A phenylalanine in a loop of small ribosomal subunit protein uS17c (chloroplastic) is the landmark of this site, where a nanobody gathers side chains around its ring. All structures and binding effects here are model predictions, not experimental findings.

Target sequence: MAKKETSGIVVSNKMNKTIVVAVKKQIPHKKYGKIITKTNKYYAHDSFNECCIGDRVKIQEIRPLSKNKRWNLIELITKK

Starting nanobody: EVQLVESGGGLVQTGDSLRLSCAASGSISDISEMAWFRQAPGKQRELVARVFDEDGTSYADFAKVRFTISRDTAKQTVYLQMSSLRPEDTAVYYCAVDDYYGNYWGQGTQVTVSS

Modelled complex:
Amino acid sequence: MAKKETSGIVVSNKMNKTIVVAVKKQIPHKKYGKIITKTNKYYAHDSFNECCIGDRVKIQEIRPLSKNKRWNLIELITKK
Amino acid sequence: EVQLVESGGGLVQTGDSLRLSCAASGSISDISEMAWFRQAPGKQRELVARVFDEDGTSYADFAKVRFTISRDTAKQTVYLQMSSLRPEDTAVYYCAVDDYYGNYWGQGTQVTVSS
Repeated sequence: MAKKETSGIVVSNKMNKTIVVAVKKQIPHKKYGKIITKTNKYYAHDSFNECCIGDRVKIQEIRPLSKNKRWNLIELITKK
Repeated sequence: EVQLVESGGGLVQTGDSLRLSCAASGSISDISEMAWFRQAPGKQRELVARVFDEDGTSYADFAKVRFTISRDTAKQTVYLQMSSLRPEDTAVYYCAVDDYYGNYWGQGTQVTVSS
């Protein structure tokens, strides 16, 4: 089963085992024909509290969550 | 209460291989992730490899080529196969398990690689 993966920058790690990851997406602006950047923030499970603010991470969508659709930290790409 | 027991560490020579094992006792019915970490003297503990979900794995850069994590789900056991060992791999290796609610850590097993 393929799960969605994306990468971004950790912008918060204040909650236990939870990081907030900012992911930038470039989308075309239909009216002006220019590319704009949209930033989405995702909450990801950081099982061992290994991330710090500024780290570049890869996260994967979690399917079997009973309460909320969430993401898992699967790789710490670049440590700042 | 769950206990993690590591084994397989020791003193080896550069270029040797070692296989670390970590077995969980007690009931861990909802394991979300199993991992190996290491901590060398004077350094922060760092991730070596993780296995998550049913078969997903991820490795630190230094481990991607030389180390392989695997697990036996039926026995609640995780392994780390280390090959082409170097003195820089000298550290205490810790087994860790996450069940979303808490973390379980082993006592650690020493791996020493002499030049």

Numbering runs sequentially along each chain, not by an antibody scheme. The landmark is target Phe48, flanked by Ser47 and Glu50. Each candidate changes the template, the best design so far. Changed residues are always the binder's, and the partners they touch are the target's.

## Position 32

The candidate has leucine in place of Ser32, a CDR1 residue that only grazes target Ser47. Does it gain or lose predicted affinity relative to the template?

It gains affinity and becomes the template. Leu32 packs against target His45 and Leu65, probably covering surface that serine is too short to reach. Binder Tyr100 and Asn103 also gain hydrogen bonds to target Lys17.

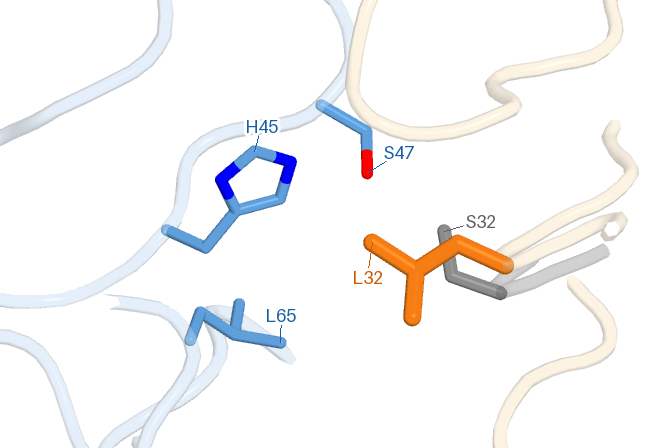
Leucine (orange) in place of Ser32 (gray), with target His45, Ser47 and Leu65 in blue. Throughout, dashed lines are the polar contacts of just the one model drawn; the description keeps to bonds found in a majority of the models.

## Positions 52 and 98

In CDR2, Phe52 rests on target Ile74. In CDR3, Asp98 forms a salt bridge with Lys17, hydrogen-bonds to His45 and Ser47, and packs against Ser47 and Phe48. Do valine in place of Phe52 and tyrosine in place of Asp98 weaken predicted binding?

Yes, greatly, and the template stays. No reliable pose emerges. Tyrosine plausibly disrupts the aspartate's polar network, though valine may share the blame.

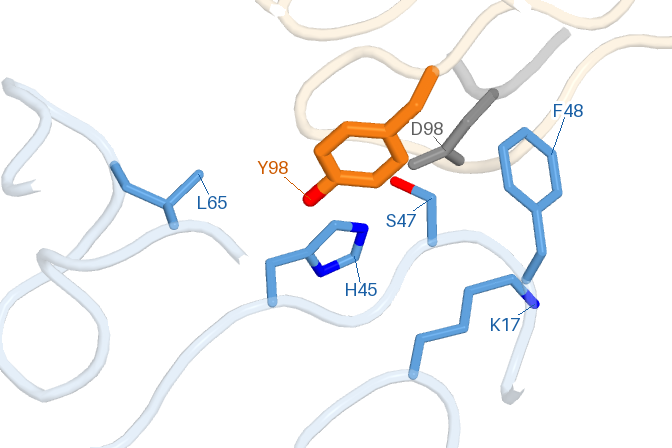
Tyrosine in place of Asp98, with target Lys17, His45, Ser47 and Phe48.

## Position 100

Tyr100 in CDR3 packs against target His45 and Leu65, and hydrogen-bonds to Lys17 and the Leu65 backbone. Does histidine in place of Tyr100 bring about stronger predicted binding?

No; binding roughly matches the template, which stays. His100 retains only the packing on Leu65, suggesting that tyrosine's other contacts add little.

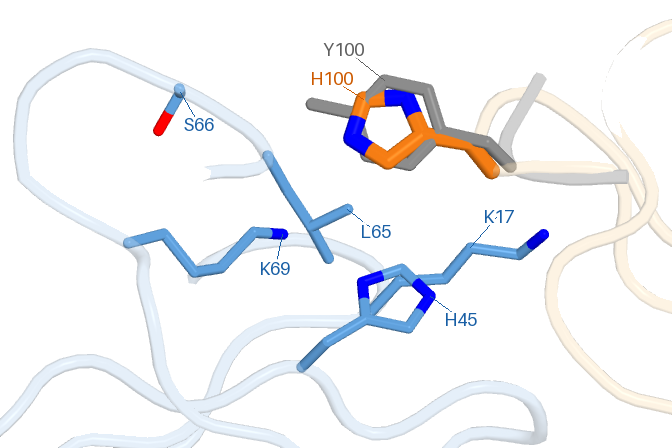
Histidine in place of Tyr100, with target Lys17, His45 and Leu65.

## Position 98

Consider serine in place of Asp98, the partner of target Lys17, His45, Ser47 and Phe48. For predicted binding, keep or toss?

Toss; binding worsens, and the pose is too uncertain to read contacts from. Serine is small and polar but uncharged, so the site probably needs the carboxylate.

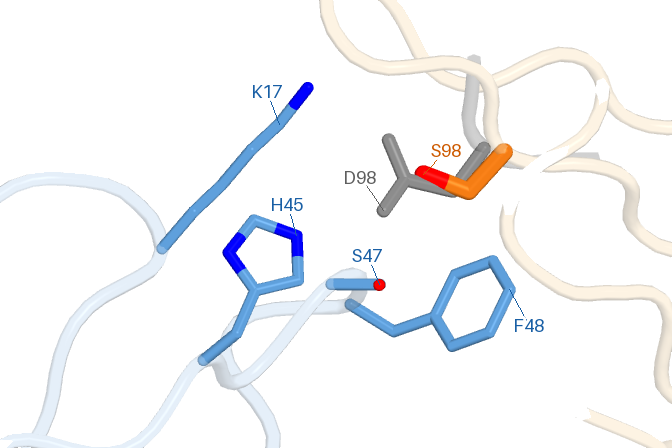
Serine in place of Asp98, with target Lys17, His45, Ser47 and Phe48.

## Position 58

Ser58 in CDR2 hydrogen-bonds to the backbone of target Ile74. True or false: glycine in place of Ser58 would outperform the template in predicted binding.

True, by a wide margin, and this becomes the template. Gly58 hardly meets Ile74, but binder Arg50 now packs on target Leu73, and binder Phe52 moves from Ile74 to Ile62 and Asn72. Removing the side chain may let CDR2 settle better against the target's strands.

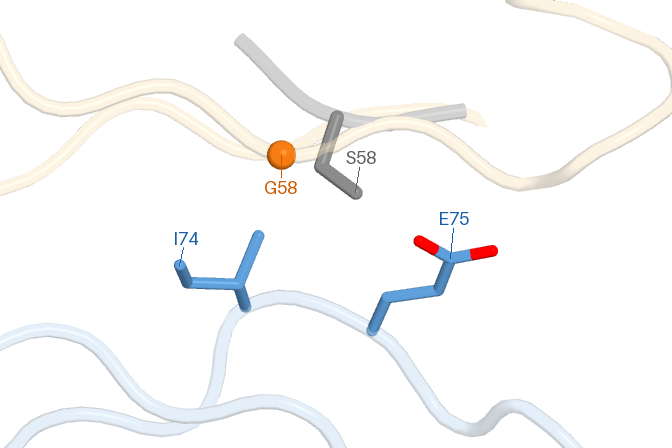
Glycine in place of Ser58, with target Ile74 and Glu75.

## Positions 53 and 54

In CDR2, Asp53 forms a salt bridge with target Lys3 and packs on Ile62, while Glu54 pairs with Arg63. With tyrosine in place of Asp53 and asparagine in place of Glu54, is predicted affinity gained or lost?

Much is lost, so the template stays. The nanobody shifts: Tyr53 meets Gln60, Asn72 and Ile74, Asn54 lies on Ile74, and binder Leu32 leaves target Leu65. Removing both salt bridges may unmoor the loop in this template.

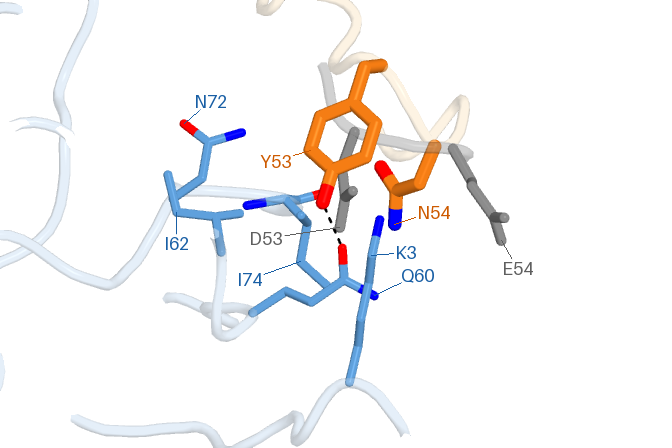
Tyrosine in place of Asp53 and asparagine in place of Glu54, template overlaid on the candidate's pose, with target Lys3, Gln60, Ile62, Asn72 and Ile74.

## Position 54

Does asparagine in place of Glu54 alone, the salt-bridge partner of target Arg63, weaken predicted binding?

Yes, it does, though less than the paired changes, and the template stays. Asn54 merely brushes Lys3, Gln60 and Ile62, and binder Arg50 loses target Leu73. Here, nothing seems to compensate for the missing salt bridge.

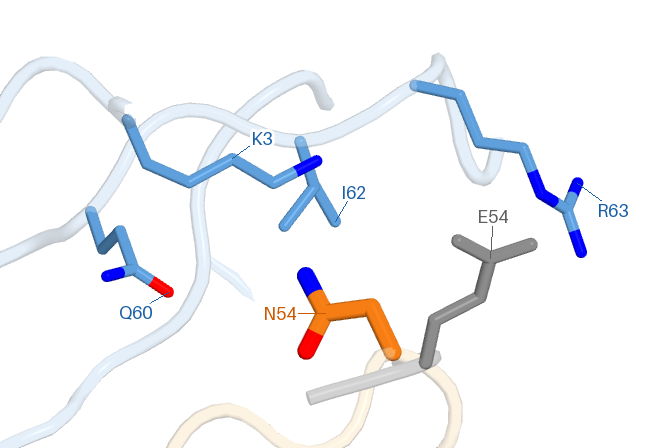
Asparagine in place of Glu54, with target Lys3, Gln60, Ile62 and Arg63.

## Positions 56 and 59

In CDR2, Gly56 skims target Gln60, and Tyr59 skims Ile74 and Glu75. Do alanine in place of Gly56 and phenylalanine in place of Tyr59 bring about stronger predicted binding?

No; binding is about level, and the template stays. Both new residues remain at the fringe, which probably explains the tolerance, although some contacts elsewhere rearrange.

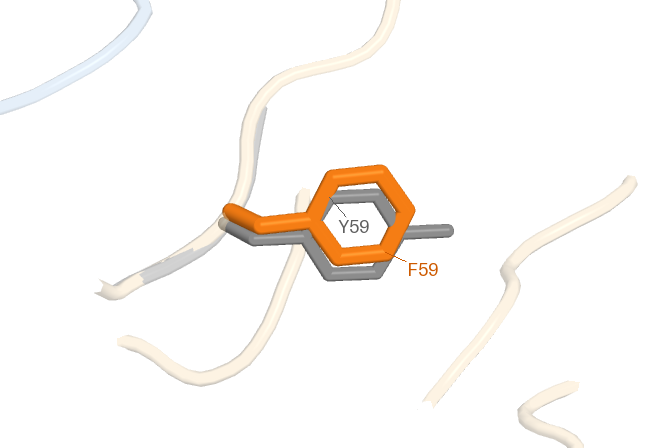
Phenylalanine in place of Tyr59, with no target residue near enough to draw.

## Positions 52 and 100

Phe52 now packs on target Gln60, Ile62 and Asn72, while Tyr100 rests on Leu65 and hydrogen-bonds to Lys17 through its backbone. Leucine in place of Phe52 and histidine in place of Tyr100: keep or toss?

Keep; predicted binding improves, making this the template. Leu52 packs on Asn72 and Ile74, His100 stays on Leu65, and the backbone of binder Tyr59 gains a hydrogen bond to target Glu75. Histidine alone is neutral in an earlier template, so leucine's fit is the likelier cause, though untested alone.

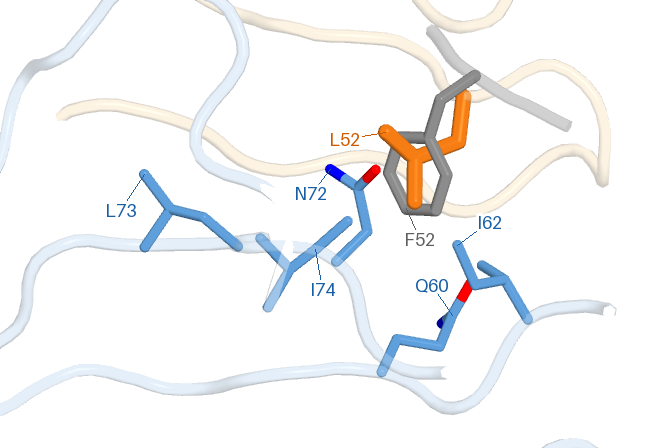
Leucine in place of Phe52, with target Gln60, Ile62, Asn72 and Ile74.

## Positions 52 and 54

Leu52 lies on target Asn72 and Ile74. Glu54 now packs on Lys3, Ile62 and Arg63, with a salt bridge to Lys3 and hydrogen bonds to Lys3 and Arg63. True or false: alanine in place of Leu52 and aspartate in place of Glu54 would beat the template in predicted binding.

False, they would fall far short, and the template stays. Ala52 scarcely reaches Asn72, Asp54 keeps only the salt bridge, and binder Arg50 and Tyr59 lose hydrogen bonds to target Ile74 and Glu75. Shortening both side chains probably leaves the interface underfilled.

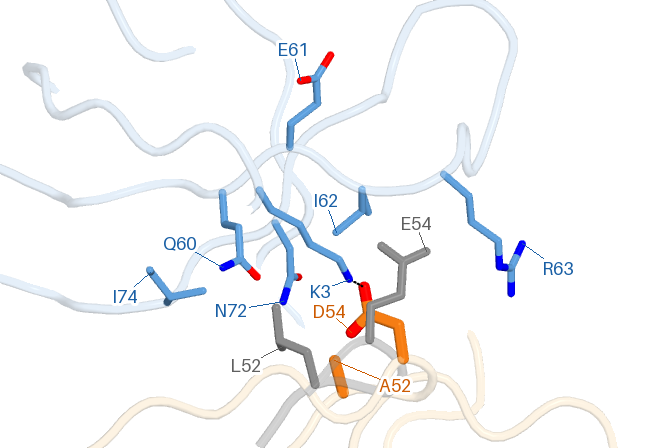
Alanine in place of Leu52 and aspartate in place of Glu54, with target Lys3, Ile62, Arg63, Asn72 and Ile74.

## Positions 53 and 54 again

Asp53 now has no steady partner, while Glu54 engages target Lys3, Ile62 and Arg63. With tyrosine in place of Asp53 and serine in place of Glu54, does predicted affinity rise or fall?

It rises, and this becomes the template. Tyr53 packs on Ile62 and Arg63 and hydrogen-bonds to the Arg63 backbone, while Ser54 keeps a backbone hydrogen bond to Lys3. The ring seems to take over glutamate's surface. Its earlier setback comes with Phe52 and Asn54 alongside, so neighbors probably matter.

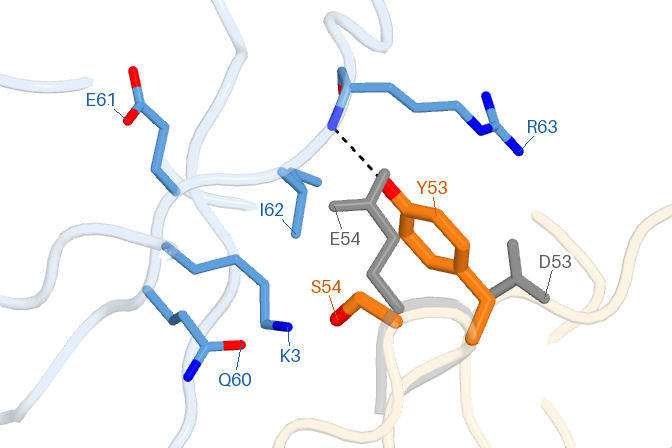
Tyrosine in place of Asp53 and serine in place of Glu54, with target Lys3, Ile62 and Arg63.

## Positions 53 and 101

Tyr53 holds target Ile62 and Arg63, whereas Tyr101 in CDR3 only grazes Lys17. Do tryptophan in place of Tyr53 and lysine in place of Tyr101 weaken predicted binding?

Yes, so the template stays. Trp53 packs on Arg63 but loses Ile62 and the hydrogen bond, perhaps for want of a hydroxyl. Lys101 remains marginal, though its charge near Lys17 could also hurt.

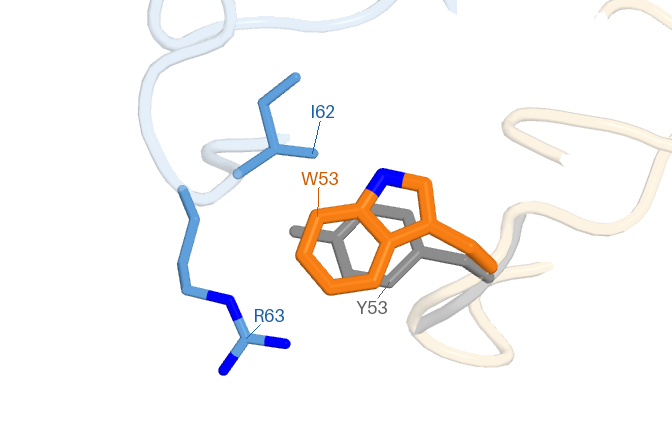
Tryptophan in place of Tyr53, with target Ile62 and Arg63.

## Positions 52 and 58

Leu52 packs on target Asn72 and Ile74, and Gly58 skims Ile74 and Glu75. Do phenylalanine in place of Leu52 and serine in place of Gly58, both starting residues, bring about stronger predicted binding?

No, binding weakens sharply, and the template stays. The pose moves, with Phe52 lying along Leu73 through Leu76, Ser58 on Leu76, and binder Leu32 off target Leu65. The added bulk may keep CDR2 from seating as before.

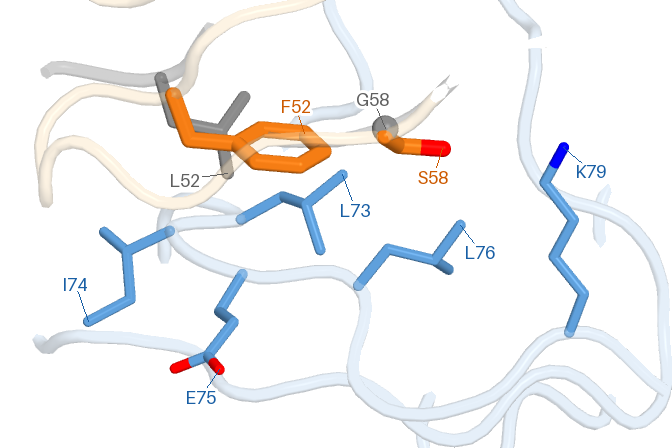
Phenylalanine in place of Leu52 and serine in place of Gly58, template overlaid on the candidate's pose, with target Leu73, Ile74, Glu75 and Leu76.

## Positions 30 and 103

Asp30 in CDR1 pairs with target Arg63. Asn103 in CDR3 packs on Phe48 and hydrogen-bonds to Lys17 and the Ser47 backbone. Glutamate in place of Asp30 and serine in place of Asn103: keep or toss?

Toss; predicted binding is far worse. Both new residues preserve the old contacts, which therefore do not explain the drop. Elsewhere, binder Tyr53 loses target Ile62 and its hydrogen bond to Arg63, so the longer glutamate may disturb their shared partner.

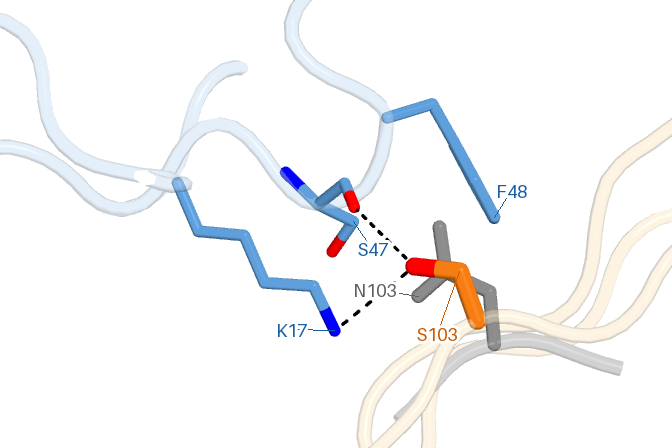
Serine in place of Asn103, with target Lys17, Ser47 and Phe48.

## Positions 54 and 102

Ser54 hydrogen-bonds through its backbone to target Lys3, and Gly102 in CDR3 lightly touches Lys17. True or false: asparagine in place of both Ser54 and Gly102 would outperform the template in predicted binding.

True, and this becomes the template. Asn54 keeps that bond, packs on Lys3 and hydrogen-bonds to Gln60, while Asn102 stays peripheral. The contacts point to Asn54, though it is not isolated here. Unlike earlier, it displaces no salt bridge, and Tyr53 already holds Arg63.

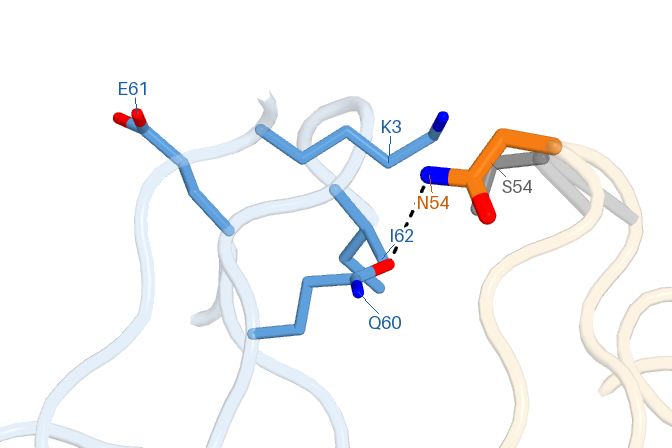
Asparagine in place of Ser54, with target Lys3, Gln60 and Ile62.

## Position 32 again

Leu32 packs on target His45 and Leu65. With phenylalanine in place of Leu32, is predicted affinity gained or lost?

It is lost, and the template stays. Phe32 keeps both partners and adds Ile62 and Arg63, so missing contacts are not the explanation. The ring may crowd the surface that binder Tyr53 uses.

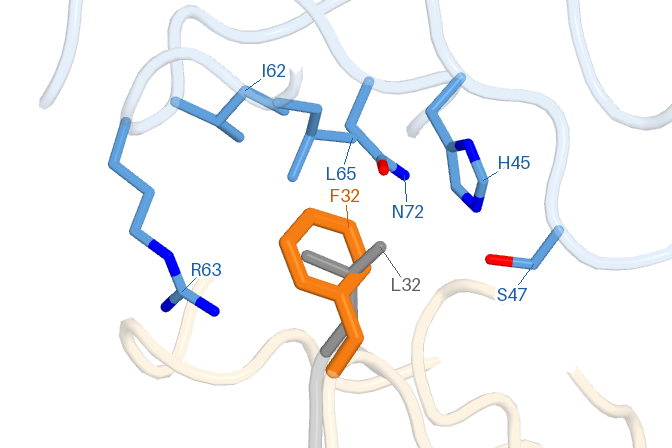
Phenylalanine in place of Leu32, with target His45, Ile62, Arg63 and Leu65.

## What the target wants

The best design carries Leu32, Leu52, Tyr53, Asn54, Gly58, His100 and Asn102. Its modelled interface is confident, and its predicted binding is far better than at the start.

Final nanobody: EVQLVESGGGLVQTGDSLRLSCAASGSISDILEMAWFRQAPGKQRELVARVLYNDGTGYADFAKVRFTISRDTAKQTVYLQMSSLRPEDTAVYYCAVDDHYNNYWGQGTQVTVSS

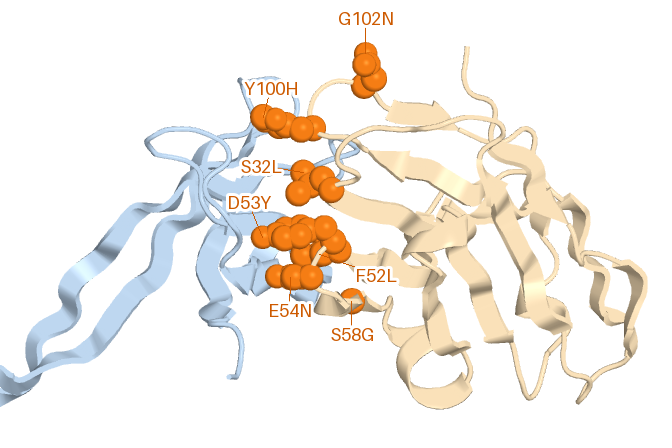
The final complex, with the target pale blue, the binder pale orange and changed side chains as orange spheres.

The predictions favor enclosing target Phe48 with binder Glu33, Ala35, Phe37, Ala96, Asn103 and Trp105, while the carboxylate of binder Asp98 ties together target Lys17, His45 and Ser47. Binder Asp30, Arg50 and Lys64 supply opposite charges to target Arg63, Glu50 and Glu75, respectively.

They also favor medium-sized hydrophobic side chains: binder Leu32 against target His45 and Leu65, and binder Leu52 against target Asn72 and Ile74. Glycine suits position 58, and either tyrosine or histidine serves at 100. With Leu52 present, binder Tyr53 suits target Ile62 and Arg63, and a neutral amide at 54 can then engage target Lys3 and Gln60.

The predictions discourage replacing Asp98, putting phenylalanine at 32, shortening 52 and 54 together, restoring bulk at 52 and 58, or removing CDR2's salt bridges without compensating contacts. Tryptophan at 53 and the glutamate and serine at 30 and 103 are also suspect, though each appears only in a paired change.